Shaping a nanobody against an AbiEi family antitoxin domain

The surface this nanobody covers is mostly helical, with acidic side chains beside a hydrophobic patch and an N-terminal loop at its edge. It belongs to a bacterial type IV toxin-antitoxin system AbiEi family antitoxin domain-containing protein.

The target sequence, possibly one domain of that protein: MNFYGIEEHQIEGVTVRVYCLAKTIADCFKFRNKIGLDVAIEALRDCWREQRCTMDEIWHYAKICRVQNVIRPYLESLE

The starting nanobody: QVQLVESGGGLVRPGGSLRLSCAASGSISRLINMGWYRQAPGKQRELVARITKSGVIKYADSVKGRFTISRDNAKNAVYLQMNSLKPEDTAVYYCNALELSRGLVTYWGQGTQVTVSS

Folding the sequences together gives this model.
Amino acid sequence: MNFYGIEEHQIEGVTVRVYCLAKTIADCFKFRNKIGLDVAIEALRDCWREQRCTMDEIWHYAKICRVQNVIRPYLESLE
Amino acid sequence: QVQLVESGGGLVRPGGSLRLSCAASGSISRLINMGWYRQAPGKQRELVARITKSGVIKYADSVKGRFTISRDNAKNAVYLQMNSLKPEDTAVYYCNALELSRGLVTYWGQGTQVTVSS
């Protein structure tokens, strides 16, 4: 089963990899009703635990995806 | 690429038990979610149980109290203990895993048949 708006790409260059991951986290929360909120939270924890994205990057894409209020309690729990 | 290999399916009488196993093979270390779906003939595939890497579990209402999911993160393996099996549990059971990479990548196994019949 493929999740809408989420896919794997062969991408050269580090900047694109970082961009895709923070956007992927925001997309997980955008589509939480399809994939599950528990899965979205796990994706956020994995990204944060592995230091694969910064707080600023996540807030940036959360705003673009209009999920800043949904993701806020989970981001604040990481600080 | 990740490959999911299921085992443990079979034929069992009502009230019986089966244990399904699924192991991820390949060079994948970031499976944030693993689980089981099932599909009976003429029906849509439905969630049975899933477990996140951190251990958060969800069951379908129809299997709560009878099925138990567990996970071995070191082996990227997931298990489904199925007790008190009923004829309505008859289906092909598919292992599922979700990898966080540049996006969310979904992997499916080929399925294992579970048949509950008297």
């Amino acid at each position: 089963m493929n999740f809408y708006g989420i896919e794997e790409h062969q991408i050269e260059g580090v900047t694109v990899r970082v961009y895709c991951l923070a956007k992927t986290i925001a997309d997980c929360f955008k589509f939480r009703n399809k994939i599950g909120l528990d899965v979205a939270i796990e994706a956020l924890r994995d990204c944060w635990r592995e230091q694969r994205c910064t707080m600023d990057e996540i807030w940036h894409y959360a705003k673009i995806c209009r999920v800043q209020n949904v993701i806020r309690p989970y981001l604040e729990s990481l600080e | 690429q990740v490959q999911l290999v299921e085992s443990g399916g079979g034929l069992v009488r009502p009230g019986g038990s089966l244990r399904l196993s699924c192991a991820a093979s390949g060079s994948i270390s970031r499976l944030i979610n693993m689980g089981w779906y099932r599909q009976a003939p003429g029906k849509q595939r439905e969630l049975v149980a899933r477990i996140t890497k951190s251990g958060v579990i969800k069951y379908a209402d129809s299997v709560k109290g009878r099925f138990t999911i567990s996970r071995d993160n070191a082996k990227n393996a997931v298990y489904l203990q199925m007790n008190s099996l009923k004829p309505e549990d008859t289906a092909v059971y598919y292992c599922n895993a979700l990898e966080l990479s540049r996006g969310l990548v979904t992997y499916w196994g080929q399925g294992t048949q579970v048949t509950v019949s008297s």

All structures and binding effects here are computed, and none is measured. Numbering runs sequentially along each chain, without an antibody scheme. Each design is made from and compared with the best so far, called the reference.

What happens if we change serine 101 and leucine 104, both in the binder's CDR3, to tyrosine? Ser101 grazes target Leu21 and Arg52, and Leu104 grazes target Thr24, Cys28 and Ile35. The design greatly underperforms the starting nanobody in silico. No reliable bound arrangement emerges, so crowding by the rings is only a guess.

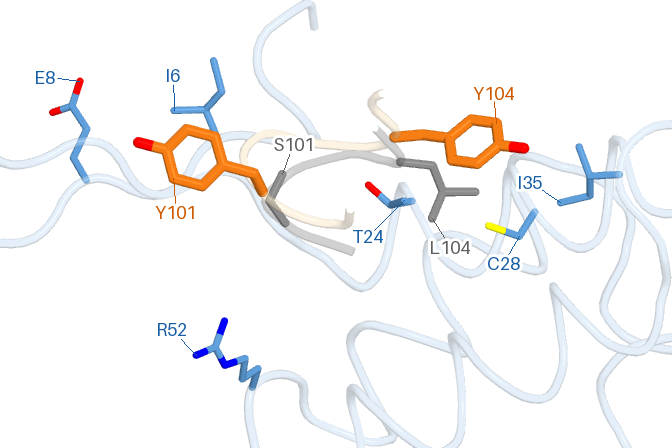
Tyrosines at 101 and 104 near target Thr24, Cys28, Ile35 and Arg52, with old side chains gray, new ones orange and target residues blue. Dashes in these pictures mark polar contacts in a single prediction; some don't hold up in repeat predictions, and the text doesn't count them.

How about changing only leucine 104 to asparagine, beside those same target residues, Thr24, Cys28 and Ile35? This also underperforms by a wide margin in silico, with no dependable placement. A short polar amide probably suits this largely nonpolar patch poorly.

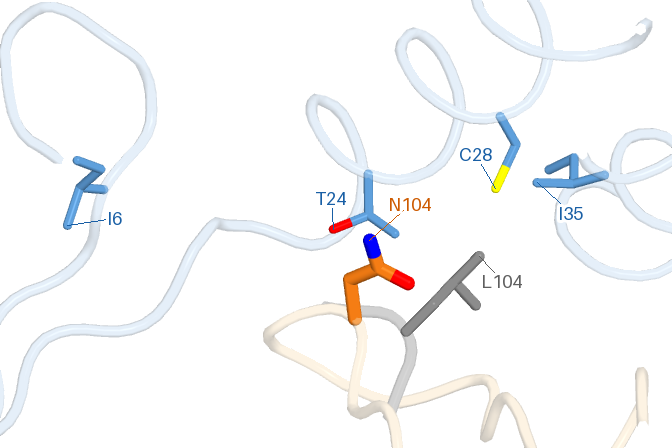
Leucine 104 to asparagine, near target Thr24, Cys28 and Ile35.

What if we combine serine 54 to leucine, serine 101 to tyrosine and valine 105 to glycine? Ser54, in CDR2, hydrogen-bonds to target Glu42, Ser101 brushes target Leu21 and Arg52, and Val105, in CDR3, has no steady partner. In silico, the combination underperforms badly and its placement is uncertain. Losing a hydroxyl beside Glu42 may matter, but the replacements cannot be separated.

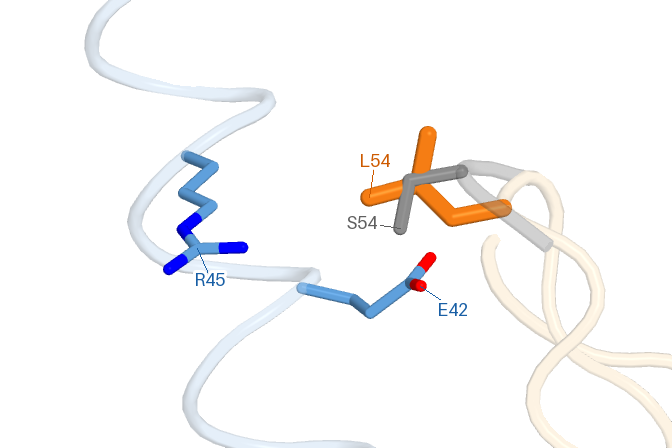
Serine 54 to leucine, near target Glu42 and Arg45.

What would you expect from threonine 52 to lysine, arginine 102 to glycine and tyrosine 107 to phenylalanine? Thr52, in CDR2, rests against target Glu42 and hydrogen-bonds to it. In CDR3, Arg102 skims target Glu8 and Thr24, while Tyr107 makes no lasting contact. The design heavily underperforms in silico, leaving no trustworthy contacts to explain why.

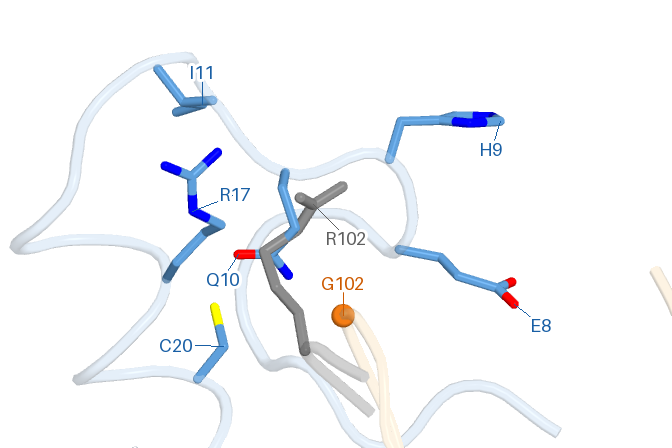
Arginine 102 to glycine, near target Glu8, Arg17 and Cys20.

And threonine 52 to lysine alone, at that hydrogen bond with target Glu42? By itself it greatly underperforms in silico, and the binder finds no convincing position. A nearby opposite charge does not guarantee a salt bridge: threonine's short reach probably fits where a long lysine cannot.

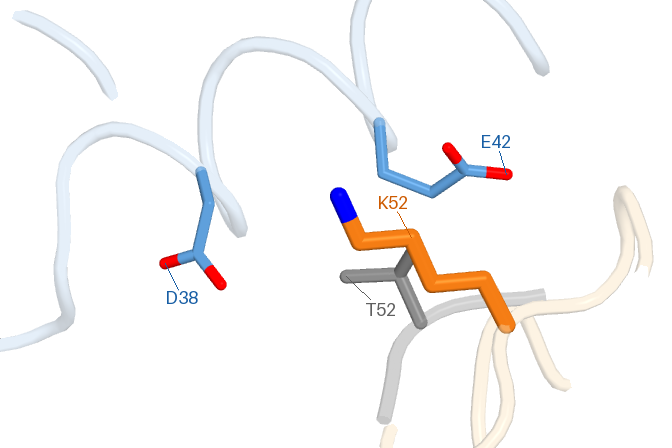
Threonine 52 to lysine, near target Asp38 and Glu42.

How does arginine 102 to asparagine fare with leucine 104 to phenylalanine? Arg102 lightly meets target Glu8 and Thr24, as Leu104 does target Thr24, Cys28 and Ile35. The pair underperforms in silico. The modelled complex is too uncertain to show a cause, though a rigid ring at 104 may fit poorly.

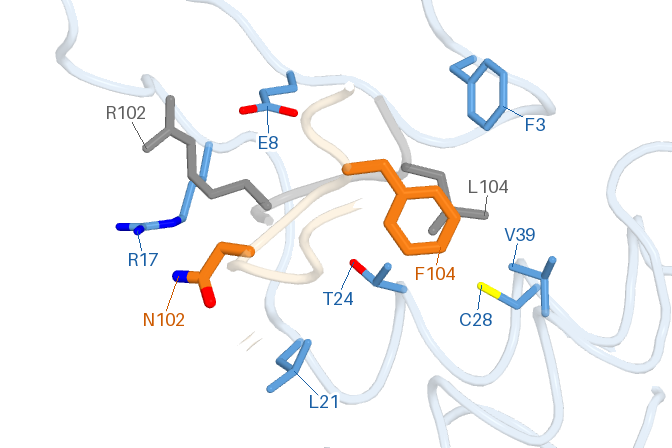
Asparagine at 102 and phenylalanine at 104, near target Glu8, Thr24 and Cys28.

What about arginine 102 to glutamine with threonine 106 to serine? Both old CDR3 residues make only glancing contact, Arg102 with target Glu8 and Thr24, and Thr106 with target Met1 and Asn2. This design outperforms the start in silico and becomes the reference, carrying both replacements forward. Gln102 lies against target Tyr19 and makes a backbone hydrogen bond to target Thr24, while Ser106 just reaches Asn2. The contacts suggest a better seated loop around 102, although neither replacement is tested alone.

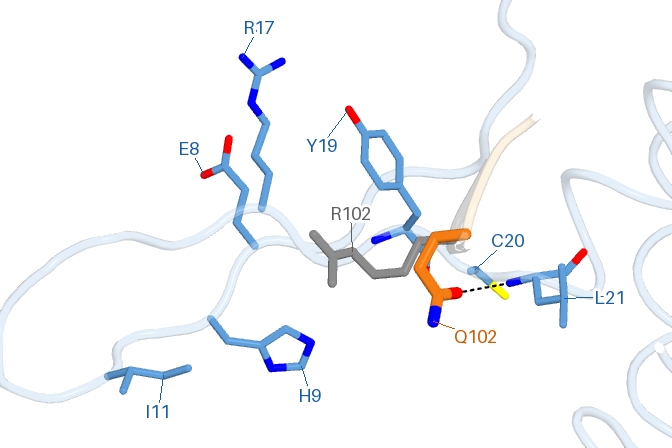
Arginine 102 to glutamine, near target Glu8, Arg17 and Tyr19.

Where do lysine 53 to glutamine, glutamine 102 to alanine and glycine 103 to alanine take us? Lys53, in CDR2, leans on target Glu42 and forms a salt bridge with target Asp46. Gln102 holds target Tyr19 and Thr24, and Gly103 grazes target Phe3, Tyr4 and Thr24. In silico, the result underperforms the reference. Gln53 keeps the Glu42 contact without the salt bridge, Ala102 keeps its backbone bond but trades Tyr19 for target Arg17, and Ala103 brushes only Thr24. The missing charge pair and altered CDR3 packing could both contribute.

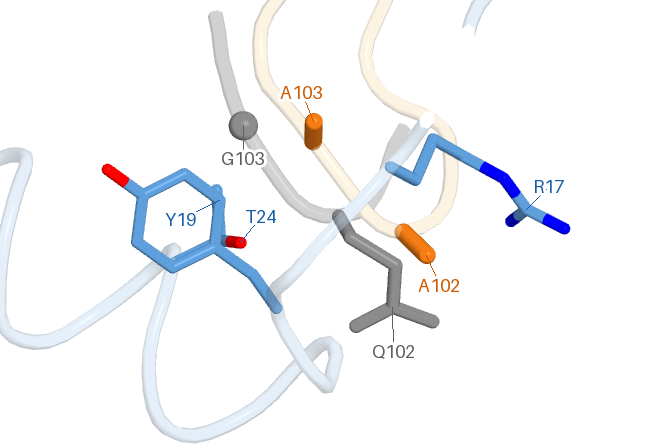
Alanines at 102 and 103 near target Arg17, Tyr19 and Thr24, with the old binder laid onto the new pose.

Does changing arginine 30 to serine matter? In the reference, this CDR1 arginine forms a salt bridge with target Glu50 but also lies against the like-charged target Arg52. The design performs about the same in silico, so Arg30 stays. Ser30 hydrogen-bonds to target Asp46, and elsewhere some contacts form as others disappear. Gains and losses plausibly cancel.

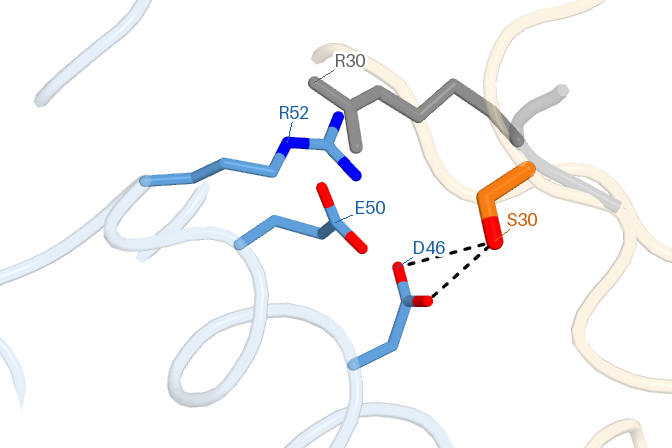
Arginine 30 to serine, near target Asp46, Glu50 and Arg52.

What follows from serine 101 to methionine with leucine 104 to phenylalanine? Ser101 now makes a backbone hydrogen bond to target Arg52, and Leu104 sits against target Cys28. The pair underperforms severely in silico, without a credible bound position. Suspicion again falls on a ring at 104, though methionine at 101 may share the blame.

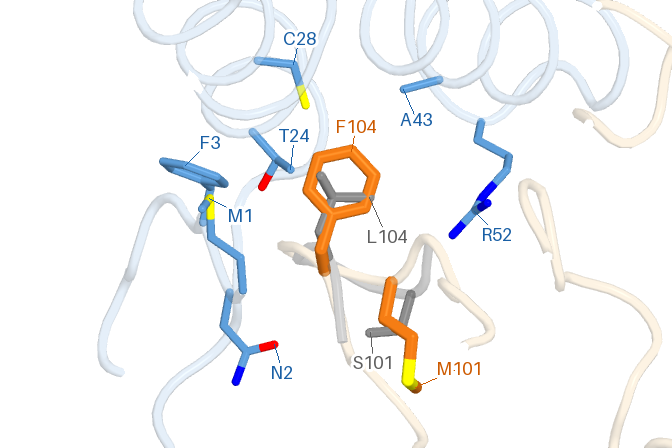
Methionine at 101 and phenylalanine at 104, laid onto the reference pose near target Phe3, Cys28 and Arg52.

What if we change just lysine 53 to isoleucine, where the lysine touches target Glu42 and pairs with target Asp46? The design underperforms in silico. Ile53 still touches Glu42 but cannot form the salt bridge. Binder Arg30 pairs with Asp46 instead, and some packing is lost elsewhere, so the positive charge seems more useful at 53.

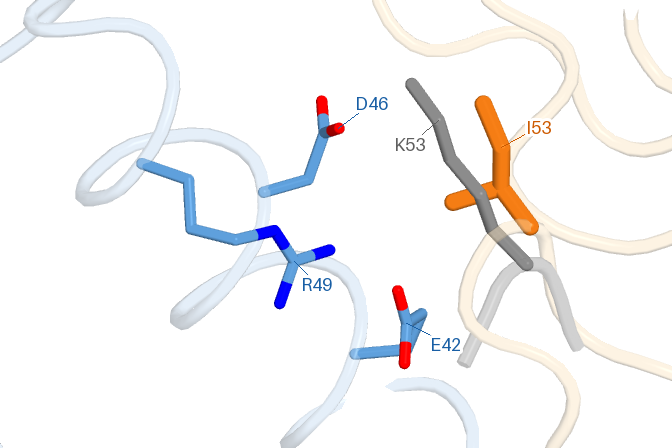
Lysine 53 to isoleucine, near target Glu42, Asp46 and Arg49.

How would you judge valine 56 to threonine, leucine 98 to asparagine and leucine 104 to methionine? Val56, in CDR2, skims target Asp38 and Arg45, while in CDR3 Leu98 rests on target Val39 and Leu104 on target Cys28. In silico this design greatly outperforms the reference, and all three replacements are carried forward. Met104 nestles against target Phe3, and their backbones hydrogen-bond. Thr56 and Asn98 make only faint contact, but binder Leu100 gains packing against target Ile25, and binder Ser106 a backbone bond to target Asn2. Flexible, nonpolar methionine may let CDR3 settle along the target's N-terminal loop, though its contribution is not isolated.

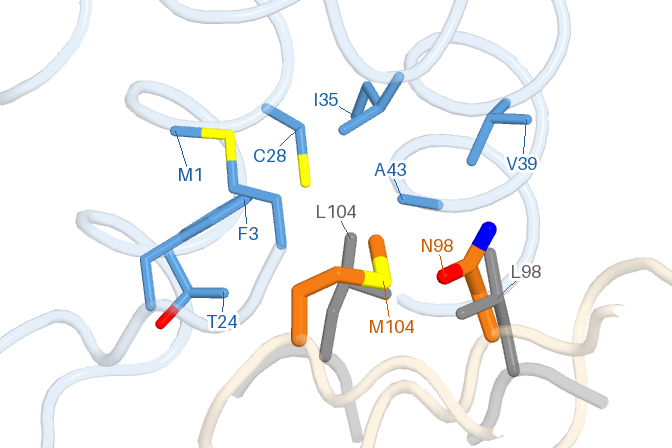
Methionine at 104 and asparagine at 98, near target Phe3, Cys28 and Val39.

What comes of arginine 50 to threonine, serine 54 to glycine and serine 101 to arginine? Arg50, in CDR2, forms a salt bridge with target Asp38 and touches target Val39. Ser54 hydrogen-bonds to target Glu42 and Arg49, and Ser101 to target Arg52. The design underperforms sharply in silico and cannot be placed reliably. Removing partners for two acidic residues may hurt, as may a positive charge near Arg52.

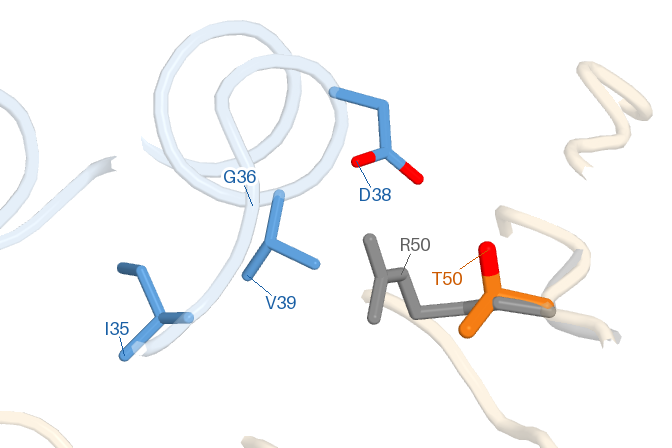
Arginine 50 to threonine, laid onto the reference pose near target Asp38 and Val39.

And isoleucine 32 to phenylalanine, asparagine 98 to isoleucine and glutamine 102 to aspartate? Ile32, in CDR1, lies across target Glu42, Ala43 and Asp46. Asn98 grazes target Val39, and Gln102 engages target Tyr19 and Thr24. Together they underperform by a large margin in silico. No clear binding mode remains to explain it, though a ring at 32 might crowd the helix.

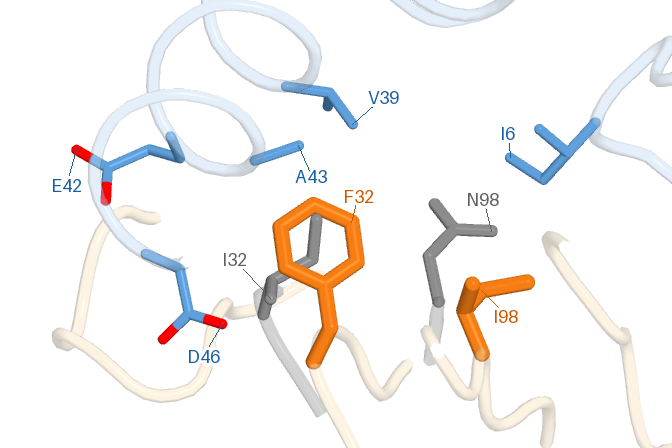
Phenylalanine at 32 and isoleucine at 98, near target Val39, Glu42, Ala43 and Asp46.

What does valine 105 to proline do, now that the valine rests against target Tyr4? In silico, it greatly underperforms, with no well-defined complex. Proline restricts the backbone and lacks an amide hydrogen, so it probably disturbs the stretch where binder Met104 and Ser106 bond to the target.

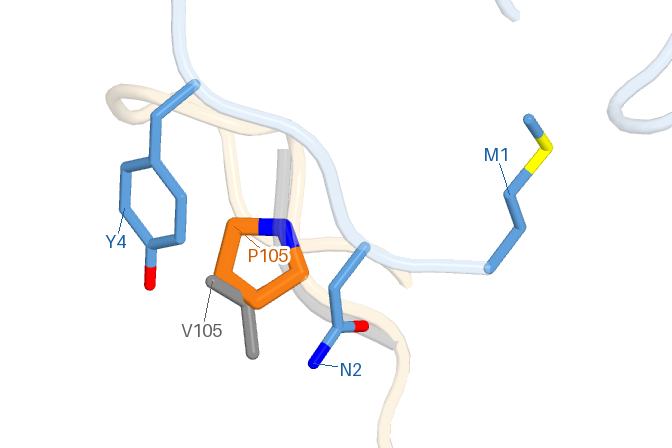
Valine 105 to proline, laid onto the reference pose near target Met1, Asn2 and Tyr4.

How about asparagine 33 to serine, at a CDR1 position that presses on target Val39? The design outperforms the reference in silico and takes its place. Ser33 hardly reaches Val39, but binder Asn98 now rests against it, and binder Lys58 meets target Asp38. The smaller side chain may let its neighbours approach the helix.

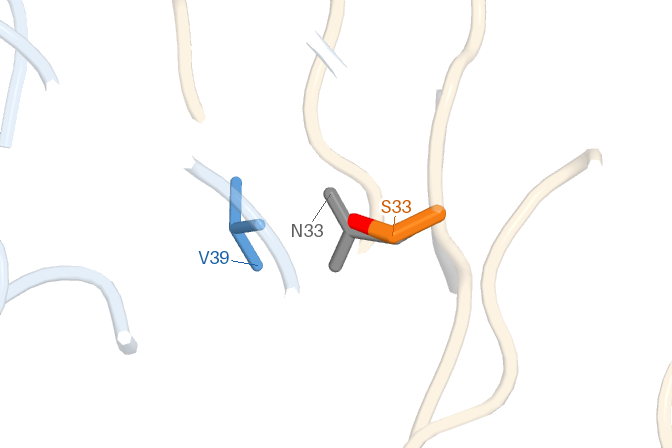
Asparagine 33 to serine, near target Val39.

What happens with lysine 53 to asparagine, serine 54 to arginine and serine 101 to asparagine? Lys53 touches target Glu42 and pairs with target Asp46, close to target Arg49. Ser54 hydrogen-bonds to target Glu42 and Arg45, and Ser101 to target Arg52. This combination underperforms heavily in silico. Asn101 keeps the backbone bond, but Asn53 loses the salt bridge, and Arg54 gives up serine's hydrogen bonds while approaching Arg45 and Arg49. Lost polar bonds and charge repulsion are the likely causes.

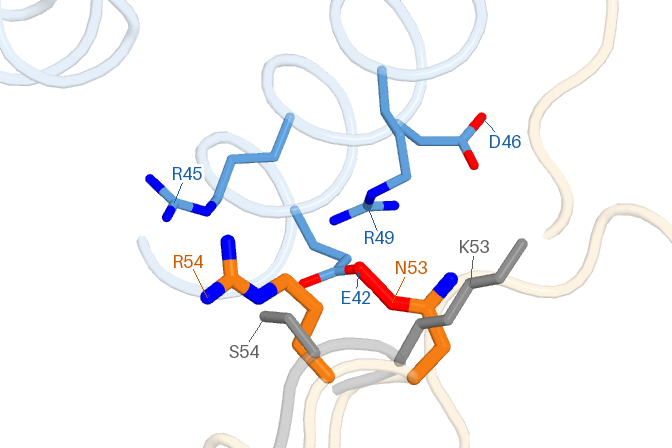
Asparagine at 53 and arginine at 54, near target Glu42, Arg45, Asp46 and Arg49.

What would you predict for serine 33 to tyrosine with serine 101 to lysine? Ser33 brushes target Val39, and Ser101 has its backbone bond to target Arg52. In silico, the pair greatly underperforms. Tyr33 presses on Val39, Lys101 loses the backbone bond, and binder Thr52 and Ser54 lose hydrogen bonds to target Glu42 and Arg45, respectively. Bulk at 33 may displace CDR2, and lysine may be unwelcome beside Arg52.

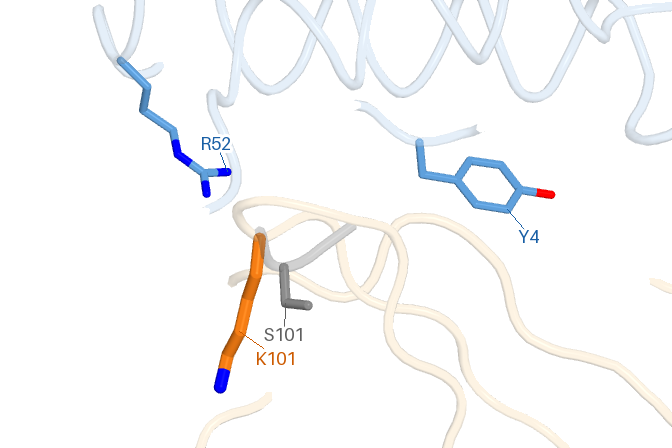
Serine 101 to lysine, near target Tyr4 and Arg52.

The best design overall is the reference that carries Ser33, Thr56, Asn98, Gln102, Met104 and Ser106. It far outperforms the starting nanobody in silico, and its interface is predicted with confidence.

Its sequence: QVQLVESGGGLVRPGGSLRLSCAASGSISRLISMGWYRQAPGKQRELVARITKSGTIKYADSVKGRFTISRDNAKNAVYLQMNSLKPEDTAVYYCNANELSQGMVSYWGQGTQVTVSS

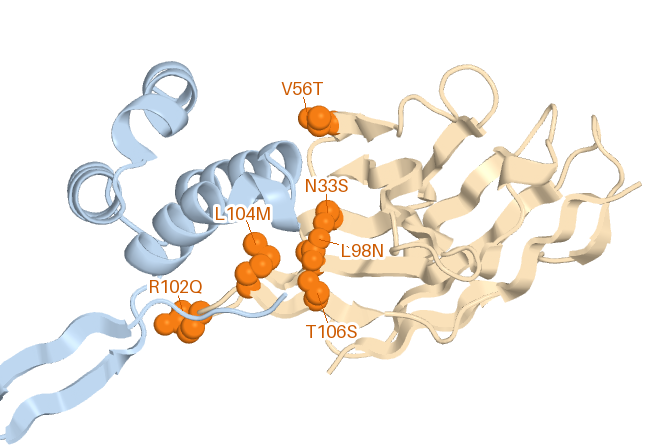
The whole final complex, with the target pale blue, the binder pale orange and side chains that differ from the start as orange spheres.

So what does this target want from a binder? Along its acidic helix, the predictions favor positive charges at binder positions 50 and 53, facing target Asp38 and Asp46, and short hydroxyl side chains at 52 and 54, bonding to target Glu42. Nearby they favor a small residue at 33, with binder Ile32 lying across the helix. In CDR3, the favored design sets nonpolar Leu100 against target Leu21, Ile25 and Ala43, neutral Gln102 against target Tyr19, and flexible Met104 against target Phe3 and Cys28, while Val105 and Ser106 follow the target's N-terminal loop.

Single replacements show that the predictions disfavor lysine at binder position 52, isoleucine at 53, asparagine at 104 and proline at 105. Designs with rings at 32, 33 or 104, or larger residues at 54 or 101, also underperform in silico, but those warnings are less certain because each comes from combined replacements.